The target was holo-[acyl-carrier-protein] synthase from Planctomycetota, or possibly one domain of it. The site was a mostly helical surface where aliphatic and aromatic side chains lay among charged ones, with a basic loop alongside.

Target sequence: MTIHRLGTHIVECARIANMIAQHGELFLERVYSIGEIEYCGQQGSPHHLYAARWAAKEAVLKVLMTRKTAGIRWTELEVVVDSDGEPRVVLSGRAKKMAEEIGIDEILLTIAHCRTYATATAISLLEDPSSYAD

Starting minibinder, 94 residues: DRELFDYFMDLADELLYEIFDEDDEDDEEYYENEDLLFRFYYFFRDYIEENGIEFVASDDEEIRRENIAILTRIFERYLRREGRRRLLRRLLRR

All structures were computed, and the effect of each substitution was judged from the predicted interface, with nothing measured experimentally.

At the start, the binder's first helix placed Asp10 and Asp13 against basic target residues. Its second helix presented Tyr30, Tyr31, Glu34 and Phe38 to a surface including the target's Leu26, Phe27, Trp54 and Trp74. Each step was compared with the parent sequence, the best design up to that point.

Step 1, F5W+E34P, gave a far poorer predicted binder. Binder Phe5 had rested on target Leu26, while Glu34 had formed a salt bridge with target Arg30 and a hydrogen bond with Trp74. The variant could not be placed reliably. Proline may have disrupted the second helix, though the bulkier tryptophan could also have contributed.

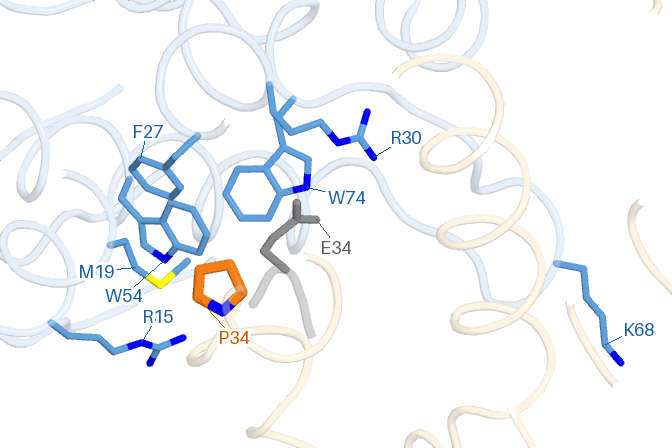
E34P near target Arg30 and Trp74, with the old side chain gray, the new one orange and target residues blue. Dashes in these pictures mark polar contacts in a single prediction; only those that persist from model to model count as bonds in the text.

Step 2, Y30F+D60G, was predicted to be tolerated, with no gain, and was not kept. Binder Tyr30 had touched target Glu58, Leu61, Arg67, Lys68 and Trp74 and hydrogen-bonded to the Lys68 backbone. Phenylalanine retained only Glu58, suggesting that the other contacts were dispensable. Binder position 60 had no consistent partner in either form.

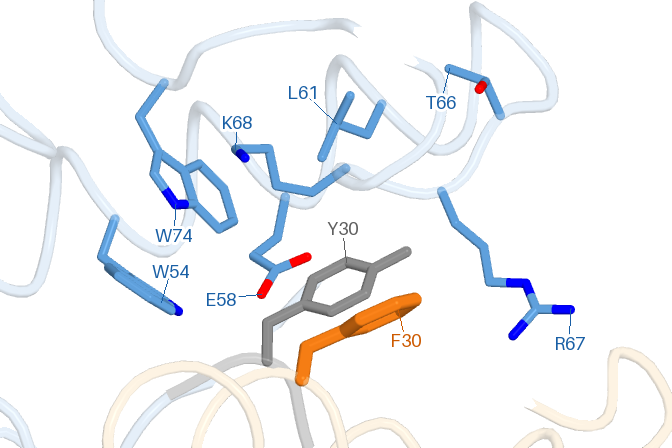
Y30F beside target Glu58, Leu61, Lys68 and Trp74.

In step 3, E34M+Y42E was predicted to be damaging. Binder Met34 gave up the glutamate's polar bonds and reached only target Met19. Binder Glu42 lost the tyrosine's packing and hydrogen bond with target His23. The parent sequence stood.

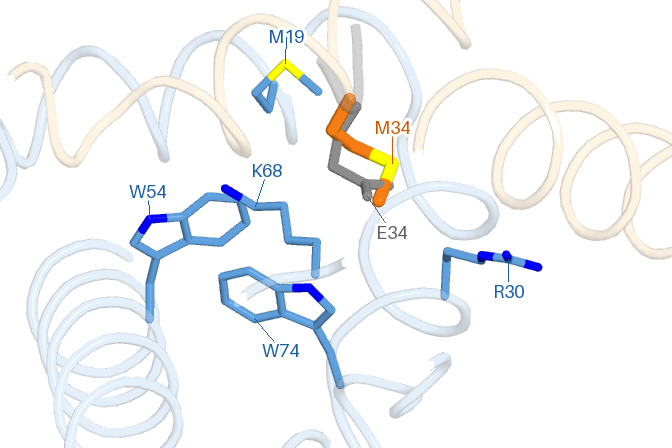
E34M with target Met19, Arg30 and Trp74.

Step 4, Y17I+E34M, produced a better predicted binder and became the parent sequence. This time binder Met34 settled among target Met19, Phe27, Val31, Trp54 and Trp74, a hydrophobic pocket suited to a flexible nonpolar chain. Target Arg30 paired instead with binder Asp6 and Asp10. Binder Ile17 lost the tyrosine's contacts with target Thr69 and Ala70. The contrast with step 3 suggested that losing Tyr42 had been costly, that Ile17 helped, or both.

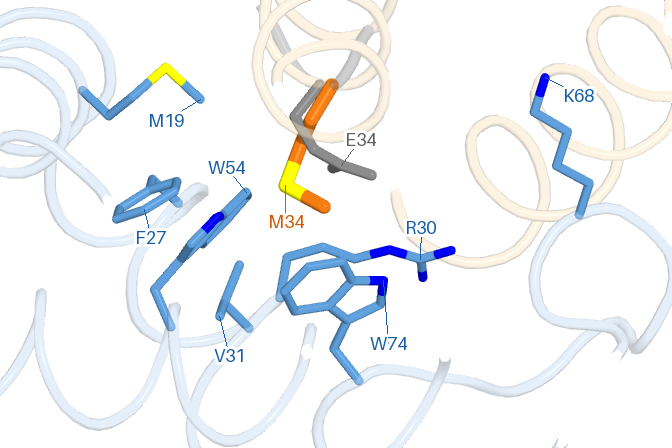
E34M among target Met19, Phe27, Val31, Trp54 and Trp74.

Step 5, D6Q+Y30E, was predicted to be advantageous, and both substitutions were carried forward. Binder Gln6 replaced a salt bridge to target Arg30 with a hydrogen bond. Binder Glu30 lay against target Trp54, Glu58 and Trp74, leaving Leu61. Elsewhere, binder Arg2 gained a salt bridge to target Glu25, and binder Met34 added contact with target Arg30. An acid beside another acid is not obviously favorable, so the contacts explained the gain only partly.

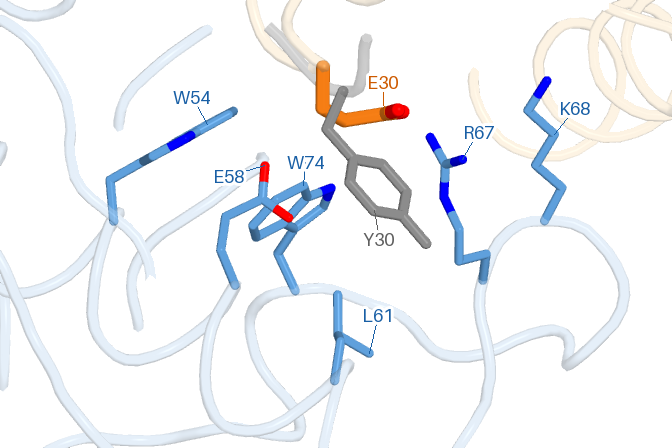
Y30E next to target Trp54, Glu58 and Trp74.

With Q6E+M34W in step 6, predicted binding became far poorer. Binder Trp34 kept target Arg30, Val31 and Trp74 but lost Met19, Phe27 and Trp54, as though its rigid ring fitted the pocket less well. Binder Glu6 formed a salt bridge with target Arg30, while binder Asp10 lost its own.

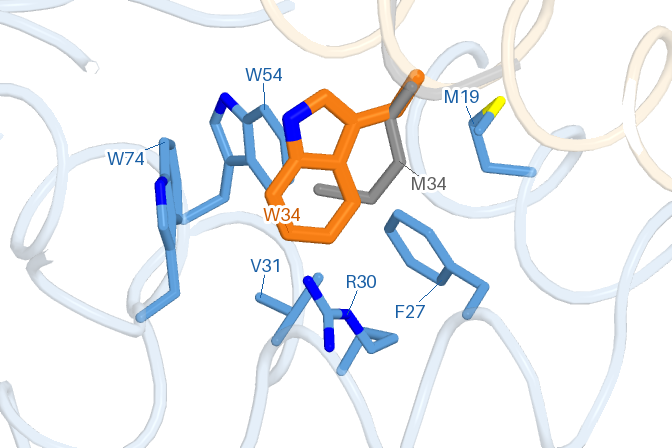
M34W amid target Phe27, Arg30, Val31 and Trp74.

Step 7, D13L+R39V, was predicted to be severely damaging. Binder Asp13 had only grazed target Arg30, and binder Arg39 had hydrogen-bonded to target Gln22. No dependable arrangement of the complex emerged. Removing two charged side chains and introducing valine, a weak helix former, were plausible but unseparated causes.

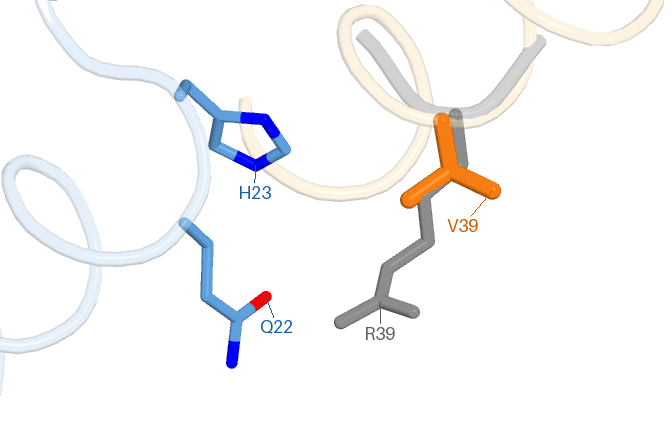
R39V near target Gln22 and His23, with the variant laid onto the earlier design's pose.

Step 8, Y31H+Y42F, yielded a poorer predicted binder. Binder His31 retained target Arg15 and Trp54 but no longer reached Val11. Binder Phe42 lost both hydrogen bond and packing with target His23 and merely brushed Leu26. Together with step 3, this suggested a role for the tyrosine hydroxyl, although neither step isolated it.

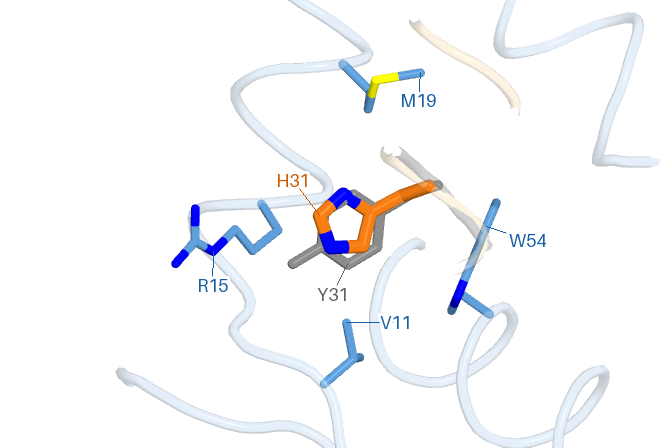
Y31H with target Val11, Arg15 and Trp54.

In step 9, Q6F+F38Y was predicted to be strongly damaging. Binder Phe6 leaned on target Glu29 and Arg30 without the glutamine's hydrogen bond. Binder Tyr38 gained a hydrogen bond to the target's Leu26 backbone but lost contact with Arg30. The salt bridge from binder Asp10 to that arginine also disappeared, so disruption around it may have outweighed the new bond.

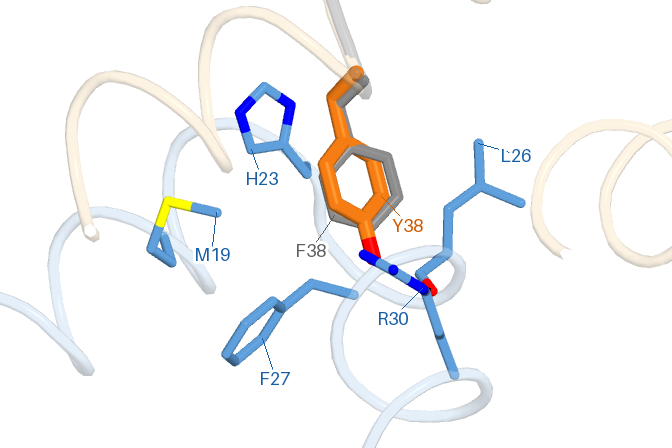
F38Y beside target His23, Leu26, Phe27 and Arg30.

Q6Y+R39K, in step 10, made a much poorer predicted binder. Binder Tyr6 hydrogen-bonded to target Glu29 instead of Arg30, and binder Asp10 again lost its bridge to that arginine. Binder Lys39 preserved the positive charge but not the hydrogen bond to target Gln22, perhaps for lack of arginine's reach.

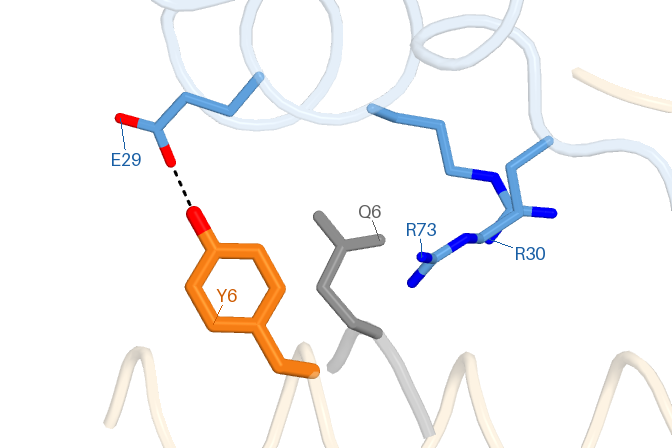
Q6Y near target Glu29, Arg30 and Arg73.

Step 11, E29D+M34E, was predicted to be damaging. The restored binder Glu34 recovered its polar bonds to target Arg30 and Trp74 but abandoned Met19, Phe27 and Val31. Binder Gln6 and Asp10 both lost their bonds to target Arg30. Binder position 29, previously just skimming target His9, gained a salt bridge to Arg15 but came near the like charge of target Glu58.

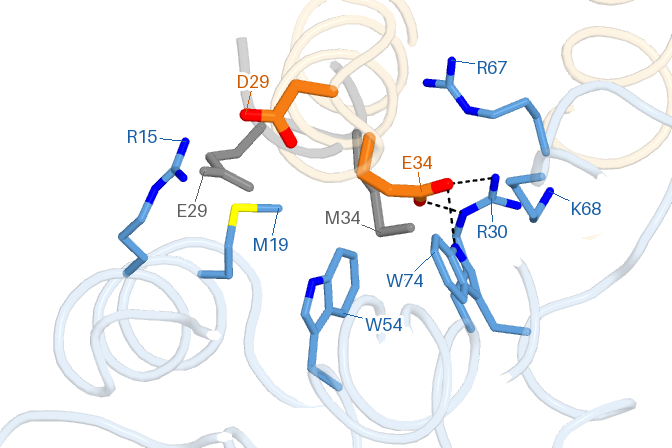
M34E and E29D with target Arg15, Arg30, Trp54 and Trp74.

Step 12, F5V+F38L, resulted in a poorer predicted binder. The smaller binder Val5 scarcely reached target Leu26, and binder Leu38 kept target His23, Leu26 and Phe27 while losing Met19 and Arg30. The bonds from binder Gln6 and Asp10 to target Arg30 also went. Shrinking both side chains may have left this patch underpacked.

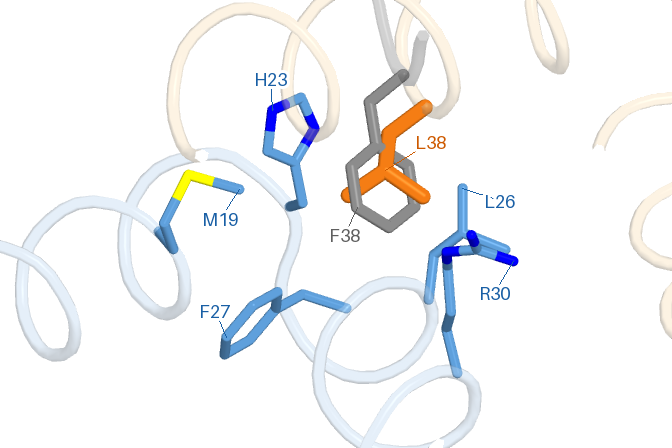
F38L among target Met19, His23, Leu26, Phe27 and Arg30.

In step 13, R2Y+I17M was predicted to be tolerated but neutral, leaving the parent sequence unchanged. Binder Tyr2 stayed against target Glu29 without the arginine's salt bridges to Glu25 and Glu29. Binder Met17 touched target Thr69, where the parent's isoleucine had also touched Lys68. Those salt bridges therefore seemed nonessential.

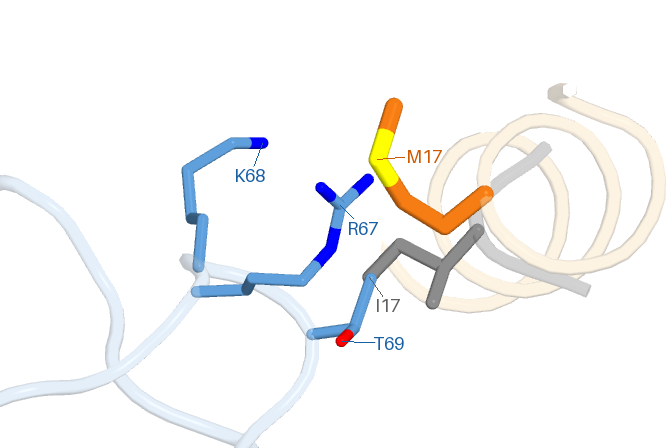
I17M beside target Arg67, Lys68 and Thr69.

Step 14, E28N+F38L, gave a better predicted binder, which became the parent sequence. Binder Leu38 made the same contacts as in step 12, but Phe5 remained and now reached target Arg30. Binder Gln6 added a hydrogen bond to the target's Glu29 backbone, and binder Tyr41 met target Leu26. Binder Asn28 lightly brushed target Arg67, where the glutamate had lacked a steady partner. Leucine may have worked only alongside Phe5, or removing the loop charge may have helped.

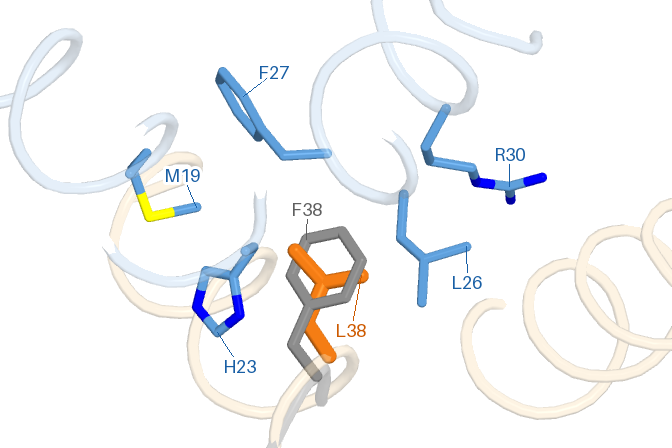
F38L against target His23, Leu26 and Phe27.

Step 15, D35F+L38F, was predicted to be highly damaging. Binder Phe35 kept contact with target Met19 but could not supply the aspartate's hydrogen bond to His23. Binder Phe38 regained target Met19, while binder Phe5 lost its packing with target Arg30 and binder Met9 its backbone hydrogen bond there. Since Phe38 had served in earlier parents, D35F was the likelier main cause.

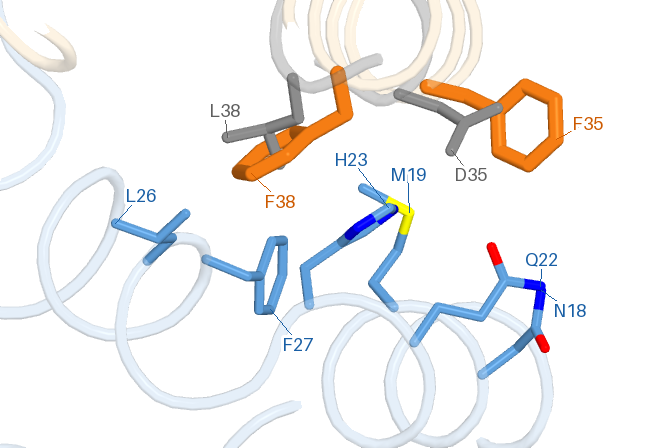
L38F and D35F near target Met19, His23, Leu26 and Phe27.

Step 16, Q6L+I17Y, led to a poorer predicted binder. Nonpolar binder Leu6 lost the hydrogen bonds to target Arg30 and the Glu29 backbone. Binder Tyr17 lay on target Arg67, Thr69 and Ala70 in place of Lys68 and Thr69, which apparently did not compensate.

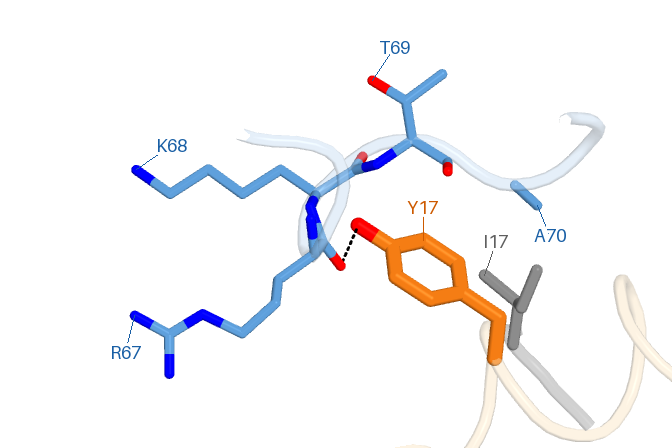
I17Y with target Arg67, Lys68, Thr69 and Ala70.

The best design came from step 14 and carried D6Q+Y17I+E28N+Y30E+E34M+F38L. It was a far better predicted binder than the start, with a confidently modelled interface.

Final sequence: DRELFQYFMDLADELLIEIFDEDDEDDNEEYENMDLLLRFYYFFRDYIEENGIEFVASDDEEIRRENIAILTRIFERYLRREGRRRLLRRLLRR

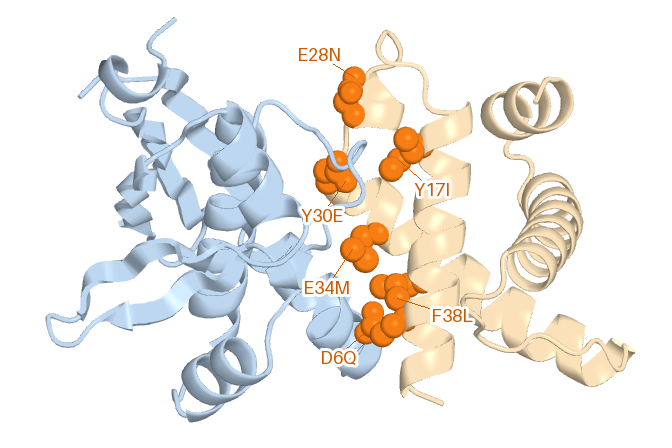
The final complex, with the target pale blue, the binder pale orange and side chains that differ from the start as orange spheres.

Because substitutions came in pairs, the preference at each position remained an inference. The predictions favored a hydrophobic center, with flexible methionine at binder position 34 among target Met19, Phe27, Val31 and Trp74, and binder Leu38 together with Phe5 around target Leu26. Around it they favored polar partners: binder Gln6 and Asp10 for target Arg30, binder Asp35 and Tyr42 for target His23, and binder Arg39 for target Gln22. Binder Tyr31 stayed against target Arg15, whereas binder positions 2, 17 and 30 allowed more variety. The predictions disfavored designs that put proline or tryptophan at 34 or returned it to glutamate, placed tyrosine at 38, replaced Gln6, or removed the hydrogen bonds to target Gln22 and His23.